Target: plasmid maintenance system killer, from Burkholderiaceae.

Target sequence: MIRSLSDKTTAAIYCGQSVHTLPAHIQADALRKLAILDAASSLPDMVAPPANRLEPVLGKRRGHWRVRIKGPWHLCFRFINGEAWDVGIAEYEE

Starting minibinder sequence: SKKEFEKDANEVIKPYINAIVKDPKLKGVKPEDIVVELKKNGEEYELSVRMKKPSKFDLELQKIAIETFGQFEDAFQNVIDKHN

In silico complex, binder last:
Amino acid sequence: MIRSLSDKTTAAIYCGQSVHTLPAHIQADALRKLAILDAASSLPDMVAPPANRLEPVLGKRRGHWRVRIKGPWHLCFRFINGEAWDVGIAEYEE
Amino acid sequence: SKKEFEKDANEVIKPYINAIVKDPKLKGVKPEDIVVELKKNGEEYELSVRMKKPSKFDLELQKIAIETFGQFEDAFQNVIDKHN
């Protein structure tokens, strides 16, 4: 269950709105991934399909996880006791 | 230096892989079948775990790596902190 969002862009997508700050072609995939995260009760629920590439983040954002939306676009979030916090859409290099 | 970072990271990666392959759901998977990378992206680091070649174990490997990561999180972070 998603308990908080990190930014207004992610909140708009989560509510089913389109935003100008993101590429149009990823927004449907972003909403679908948010719905999967919202329904998740544990991190292993986020592993399938393999294209999700669920990975832990270390360094400055230690304690976060990321899952792929499409291309370089990911969800980044903390996952604590079955709840997702600080959920945000981010672009990673590569 | 980059060479020293990679050396220190491997000292954590090796026992992490060994812990992963002990899971009976990965029977037949050898440590050399697995790639673990600690990649820098700005001030963040990403830890990826995968099979070297496509395998029926791809999904199970990811699950077990996630479940095992908590035991090694501090060790990975200590390598990052040493080189930062």
């Amino acid at each position: 269950m998603i308990r908080s969002l990190s930014d207004k862009t992610t909140a708009a997508i989560y509510c089913g709105q389109s935003v100008h700050t993101l590429p149009a072609h990823i927004q449907a995939d972003a909403l679908r991934k948010l719905a999967i995260l919202d329904a998740a009760s544990s991190l292993p629920d986020m592993v399938a399909p393999p294209a999700n590439r669920l990975e832990p983040v270390l360094g400055k954002r230690r304690g976060h996880w990321r899952v792929r939306i499409k291309g370089p676009w990911h969800l980044c979030f903390r996952f604590i006791n079955g709840e997702a916090w600080d959920v945000g859409i981010a672009e990673y290099e590569e | 230096s980059k060479k020293e970072f990679e050396k220190d990271a491997n000292e954590v990666i090796k026992p992490y892989i060994n812990a992963i392959v002990k899971d009976p759901k990965l029977k037949g998977v050898k440590p050399e079948d697995i790639v673990v990378e600690l990649k820098k992206n700005g001030e963040e680091y990403e830890l990826s775990v995968r099979m070297k070649k496509p395998s029926k174990f791809d999904l199970e490997l990811q699950k077990i790596a996630i479940e095992t990561f908590g035991q090694f999180e501090d060790a990975f972070q200590n390598v990052i902190d040493k080189h930062n």

All structures and binding changes below were predicted by computation, and none was measured.

## Design 1: D74→E

Binder D74, on helix 2, formed a salt bridge with target R62. Lengthening it to glutamate was best read as neutral for predicted binding. E74 only grazed R62, which suggested that this particular salt bridge contributed little. The starting design remained the incumbent.

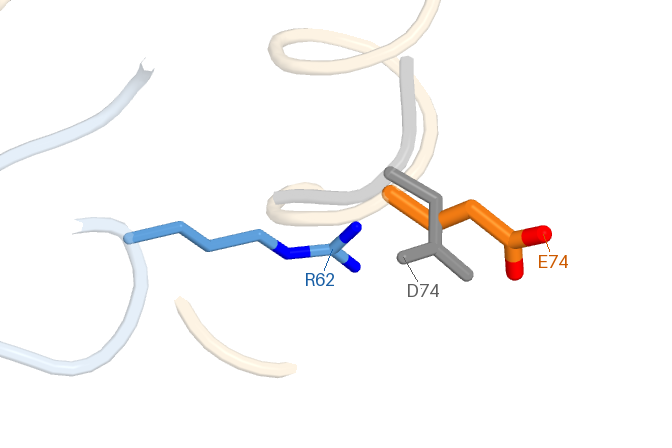
D74→E beside target R62, with the old side chain in gray, the new one in orange and the target in blue. Only one of the repeated predictions is pictured each time, with dashes for its possible hydrogen bonds; the text follows the consensus of the predictions, so the two can differ.

## Design 2: L59→W

On binder helix 2, L59 rested against target V47 and A48. Introduced into the incumbent, L59→W produced essentially no change in computed binding. The larger ring kept those contacts and reached target P49, P50 and A51, but covering more of this surface apparently added little. The edit was not kept.

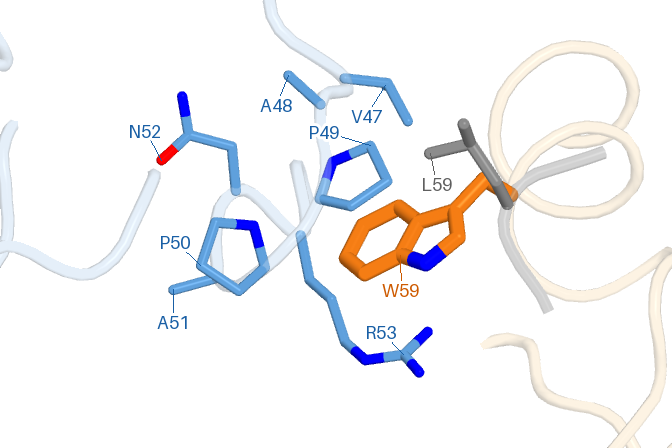
L59→W with the target stretch from V47 to R53.

## Design 3: E44→D

Binder E44, on strand 2, lay against target V57 and R61, with a salt bridge to R61 and a hydrogen bond to target Y92. When it was shortened to aspartate, predicted binding went up.

D44 kept these interactions, packed against Y92 and added a hydrogen bond to the R61 backbone. Elsewhere, binder N41 gained a hydrogen bond to the backbone of target E93, while binder Q62 eased away from target V47. Since the charge was unchanged, the gain probably came from a better-seated polar group. This design became the incumbent.

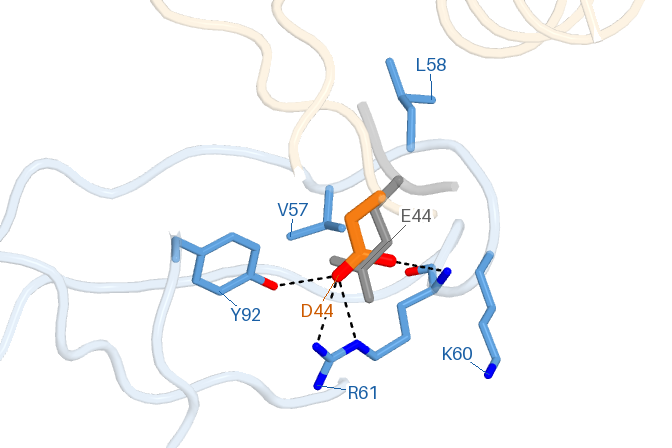
E44→D among target V57, R61 and Y92.

## Design 4: Q77→R

Binder Q77, on helix 2, hydrogen-bonded to the backbone of target G59 and leaned on target R62. Assessed with Q77→R, the binder was predicted to underperform the incumbent by a wide margin.

R77 still touched R62, but the G59 bond was gone, and binder E73 no longer packed against R62. Binder Q62 regained target V47. Losing a backbone bond while placing a positive charge beside an arginine likely explained the large drop. Q77 stayed.

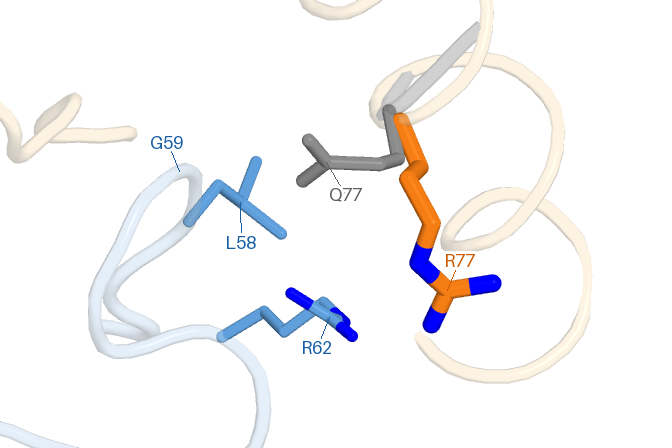
Q77→R near target L58, G59 and R62.

## Design 5: I66→T

Binder I66, on helix 2, sat against the hydrophobic target residues L54 and W65. Once I66→T was in the sequence, modelled affinity was about the same. T66 held both contacts and also touched target L43, and binder Q62 settled against target V47. Threonine's branched shape and methyl group may have preserved enough of the packing. The incumbent was retained.

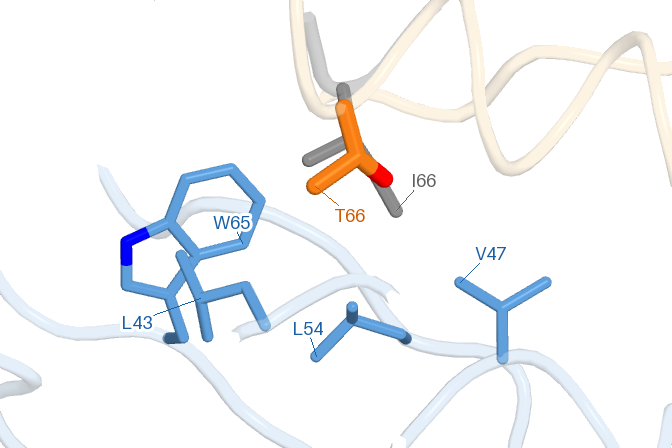
I66→T with target L43, V47, L54 and W65.

## Design 6: D44→Y

The incumbent's D44 linked strand 2 to target R61 and Y92 through hydrogen bonds, and also paired with the charge of R61. D44→Y amounted to a downgrade in predicted binding.

The tyrosine lay against target V57, R61 and Y92 but made none of those polar interactions. The backbone hydrogen bond between binder E43 and target K60 also disappeared. A bulky ring seemed unable to replace a well-placed polar group, and may have disturbed the adjoining loop. The edit was dropped.

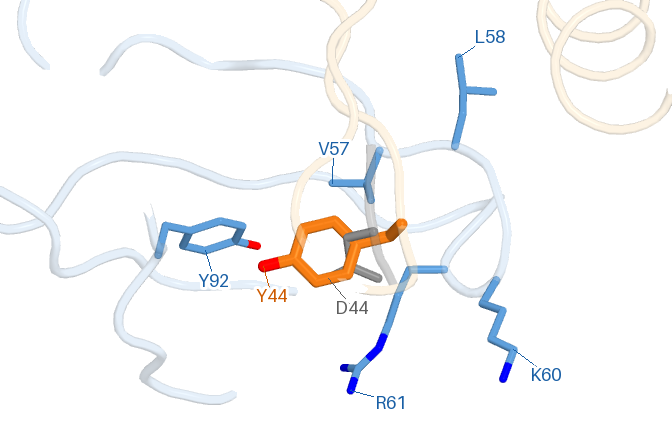
D44→Y among target V57, K60, R61 and Y92.

## Design 7: L38→V

Binder L38, on strand 1, made only glancing contact with target L58. Placed in the incumbent, L38→V produced no clear change in computed binding. V38 had no consistent contact with the target, while binder L47 picked up packing against L58. Position 38 appeared peripheral to the interface, and the leucine stayed.

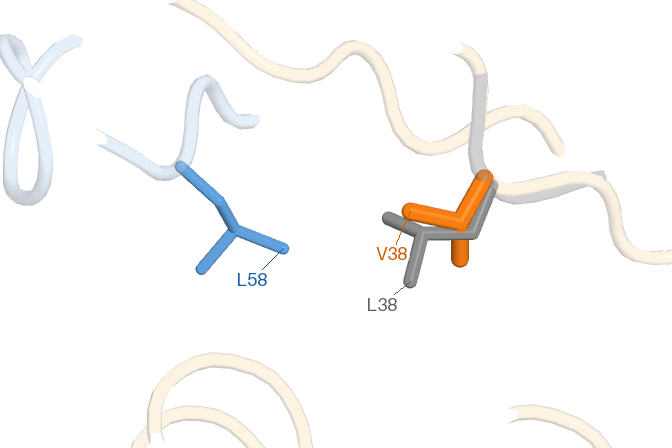
L38→V near target L58.

## Design 8: Q62→K

In the incumbent, Q62 on helix 2 just brushed target V47. With Q62→K made, predicted binding rose.

K62 packed against V47 and donated a hydrogen bond to the backbone of target L54, while binder L59 shifted from target V47 to P50. Lysine plausibly suited the site because its hydrocarbon stem could lie along the valine while its amine reached a backbone carbonyl. This design, carrying D44 and K62, became the incumbent.

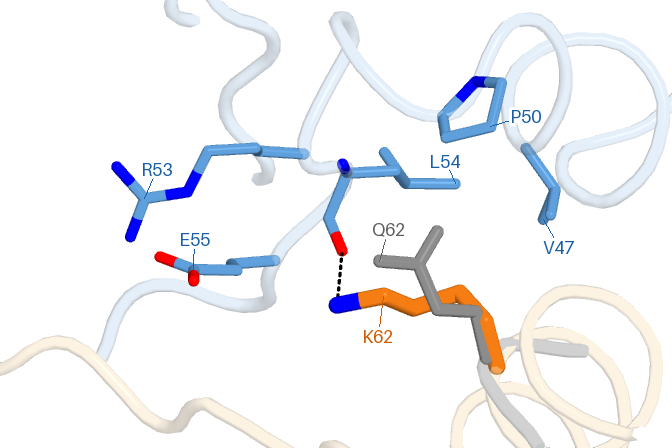
Q62→K with target V47, P50, R53, L54 and E55.

## Design 9: D74→E

Binder D74 on helix 2 still formed its salt bridge with target R62 in the new incumbent. Assessed on this background, D74→E was predicted to perform much like the incumbent. The glutamate again only skimmed R62. The bridge may have been dispensable because neighbouring binder E73 also paired with that arginine. D74 was kept.

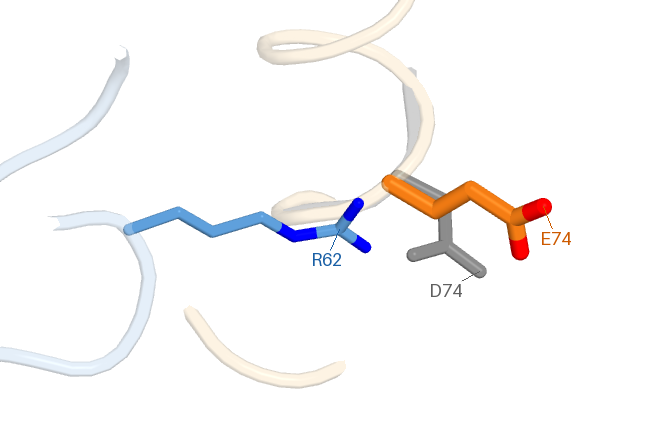
D74→E next to target R62.

## Design 10: L47→K

Binder L47, on strand 2, rested on target P56. Once it had been replaced by lysine, predicted affinity was lower.

K47 kept the P56 contact and formed a salt bridge with target E55. That glutamate also gained a salt bridge with binder K62 and a hydrogen bond from the backbone of binder V49, and no longer sat close to the like charge of binder E46. However, binder I66 lost target L43, and binder F69 lost target W65. The polar gains apparently did not repay the disrupted hydrophobic packing, and the edit was set aside.

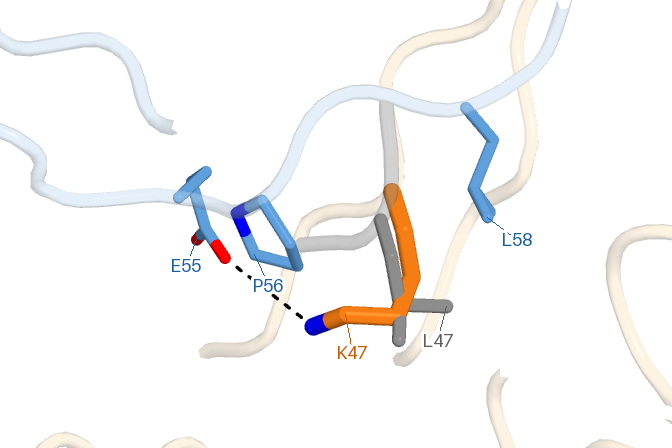
L47→K beside target E55, P56 and L58.

## Design 11: L59→M

Binder L59, on helix 2, now lay against target P50. L59→M counted as a neutral edit for modelled binding. The flexible methionine touched target V47 and A48 as well as P50. As with tryptophan, broader contact brought no benefit, suggesting that leucine already supplied what this site could use. The incumbent stood.

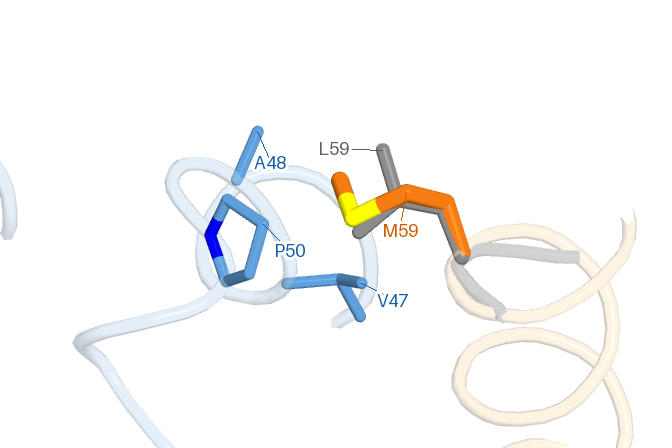
L59→M with target V47, A48 and P50.

## Design 12: E67→L

Binder E67, on helix 2, scarcely reached target P44. Introducing E67→L left computed binding about where it had been. The leucine packed against the proline, a reasonable nonpolar pairing, but the contact was probably too marginal to matter. The edit was not carried forward.

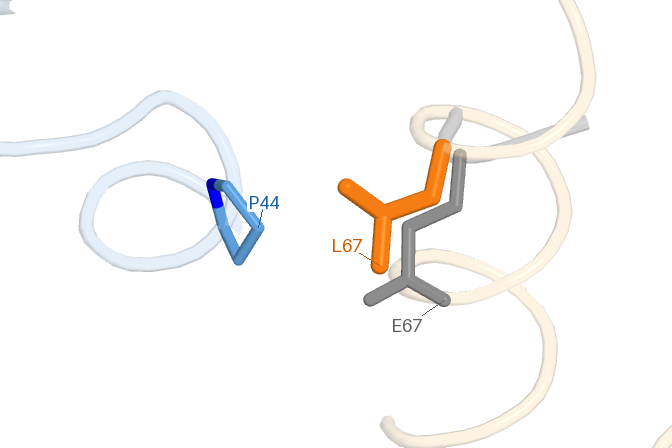
E67→L beside target P44.

## Design 13: D44→M

On strand 2, binder D44 packed against target V57, R61 and Y92 and made polar bonds to the latter two. When methionine took its place, predicted binding went down. M44 touched the same residues without the salt bridge or hydrogen bonds. Together with the tyrosine result, this suggested that packing alone was not enough here. D44 stayed.

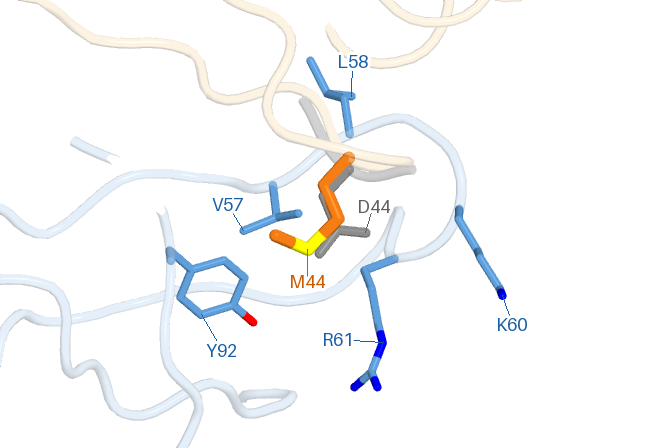
D44→M among target V57, R61 and Y92.

## Design 14: E73→Y

Binder E73, on helix 2, lay along target R62 and formed a salt bridge with it. Assessed with E73→Y, the binder fell short of the incumbent in predicted binding.

Y73 packed against target L58 and R62, but the salt bridge was lost, as was the one from binder D74. Leaving R62 without an acidic partner probably cost more than the ring's packing returned. The edit was dropped.

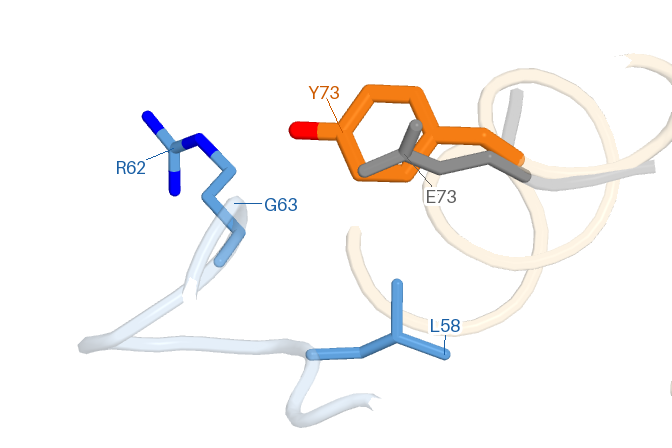
E73→Y with target L58, R62 and G63.

## Design 15: E43→S

Binder E43, in the loop before strand 2, met target K60 through packing, a salt bridge and a hydrogen bond between their backbones. With E43→S in the sequence, expected affinity was essentially unchanged. Serine gave up the salt bridge but kept the packing and backbone bond, so the charge seemed unnecessary. The incumbent was retained.

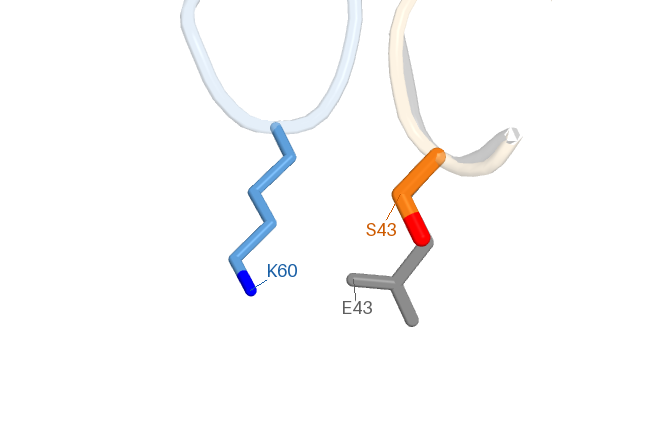
E43→S beside target K60.

## Design 16: E46→I

Binder E46, on strand 2, packed against target R66 and formed a salt bridge with it, while sitting near the negative charge of target E55. E46→I registered as an upgrade to predicted binding.

I46 gave up the salt bridge and nestled against target E55, V57, R66 and Y92. Relief of charge repulsion and broader packing were both plausible causes, and isoleucine's branched side chain also suits a strand. The edit joined D44 and K62 in the new incumbent.

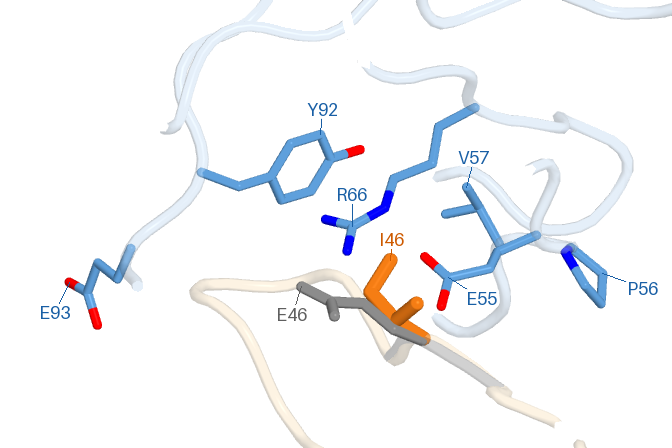
E46→I among target E55, V57, R66 and Y92.

## Design 17: N41→S

Binder N41, on strand 1, touched target Y92 and E93 and hydrogen-bonded to the E93 backbone. Introduced into the incumbent, N41→S produced no appreciable change in modelled binding. Serine lost the packing against E93 but kept the hydrogen bond and the Y92 contact, which apparently sufficed. N41 stayed.

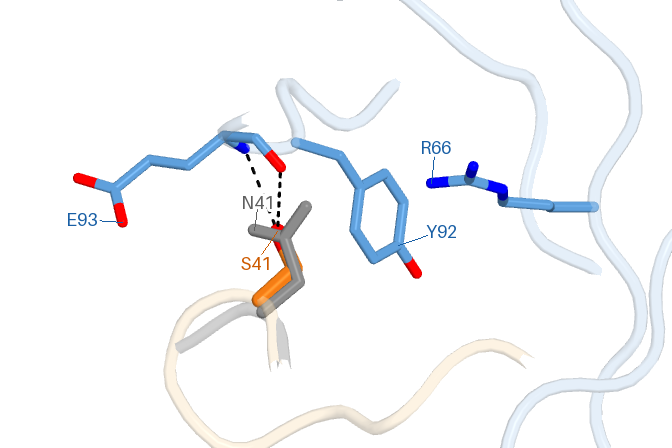
N41→S with target R66, Y92 and E93.

## Design 18: D44→Q

Binder D44 on strand 2 still held its salt bridge to target R61 and its hydrogen bonds to the R61 backbone and target Y92. When D44→Q was made, predicted binding stayed roughly level.

Q44 packed against target V57, R61 and Y92, and its only remaining polar bond was to Y92. Tyrosine and methionine had both lacked that bond, so it may have mattered more than the charge. The contacts did not explain why glutamine matched aspartate when glutamate had not, although the backgrounds differed. The incumbent stood.

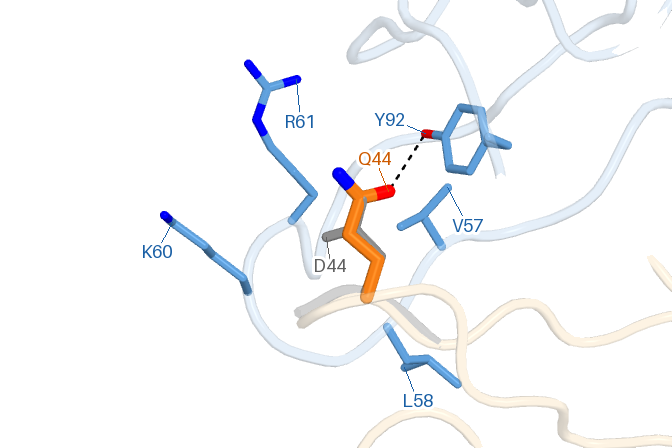
D44→Q among target V57, R61 and Y92.

## Overall best design

Design 16, carrying E44→D, E46→I and Q62→K, was the overall best. Its predicted binding was far better than that of the start, and its interface was modelled with confidence.

Final sequence: SKKEFEKDANEVIKPYINAIVKDPKLKGVKPEDIVVELKKNGEDYILSVRMKKPSKFDLELKKIAIETFGQFEDAFQNVIDKHN

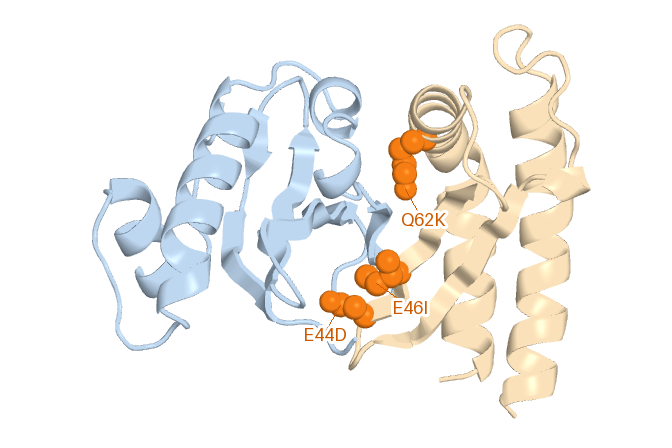
The final complex, with the target in pale blue, the binder in pale orange and the side chains that differ from the start as orange spheres.

## What the predictions favored

The predictions favored a binder that paired its backbone with the target's, through binder E43, Y45 and L47 against target K60, L58 and P56. Along this stretch, binder position 44 did best with a polar side chain bonded to target Y92: aspartate beat glutamate, and glutamine did about as well as aspartate. Position 46 preferred isoleucine to an acid near target E55, and position 47 preferred leucine to lysine.

On helix 2, binder I66 and F69 covered the hydrophobic patch around target W65, with threonine tolerated at 66. Binder F76 and I80 lay against target L58, though like Y45 and F69 they were never varied. Lysine was favored at binder position 62 beside target V47, but its bond to target L54 was absent from the final model, leaving the reason uncertain. Near target R62, the predictions favored an acid at binder position 73 and, at 77, a neutral glutamine bonded to the backbone of target G59. Binder positions 38, 41, 43, 59, 67 and 74 accepted the edits tried with little effect.

The edit most strongly disfavored was arginine at binder position 77, which put a positive charge beside target R62. The predictions also argued against tyrosine or methionine at 44, against trading the acid at 73 for an aromatic ring, and against adding salt bridges through position 47 at the expense of nearby hydrophobic packing.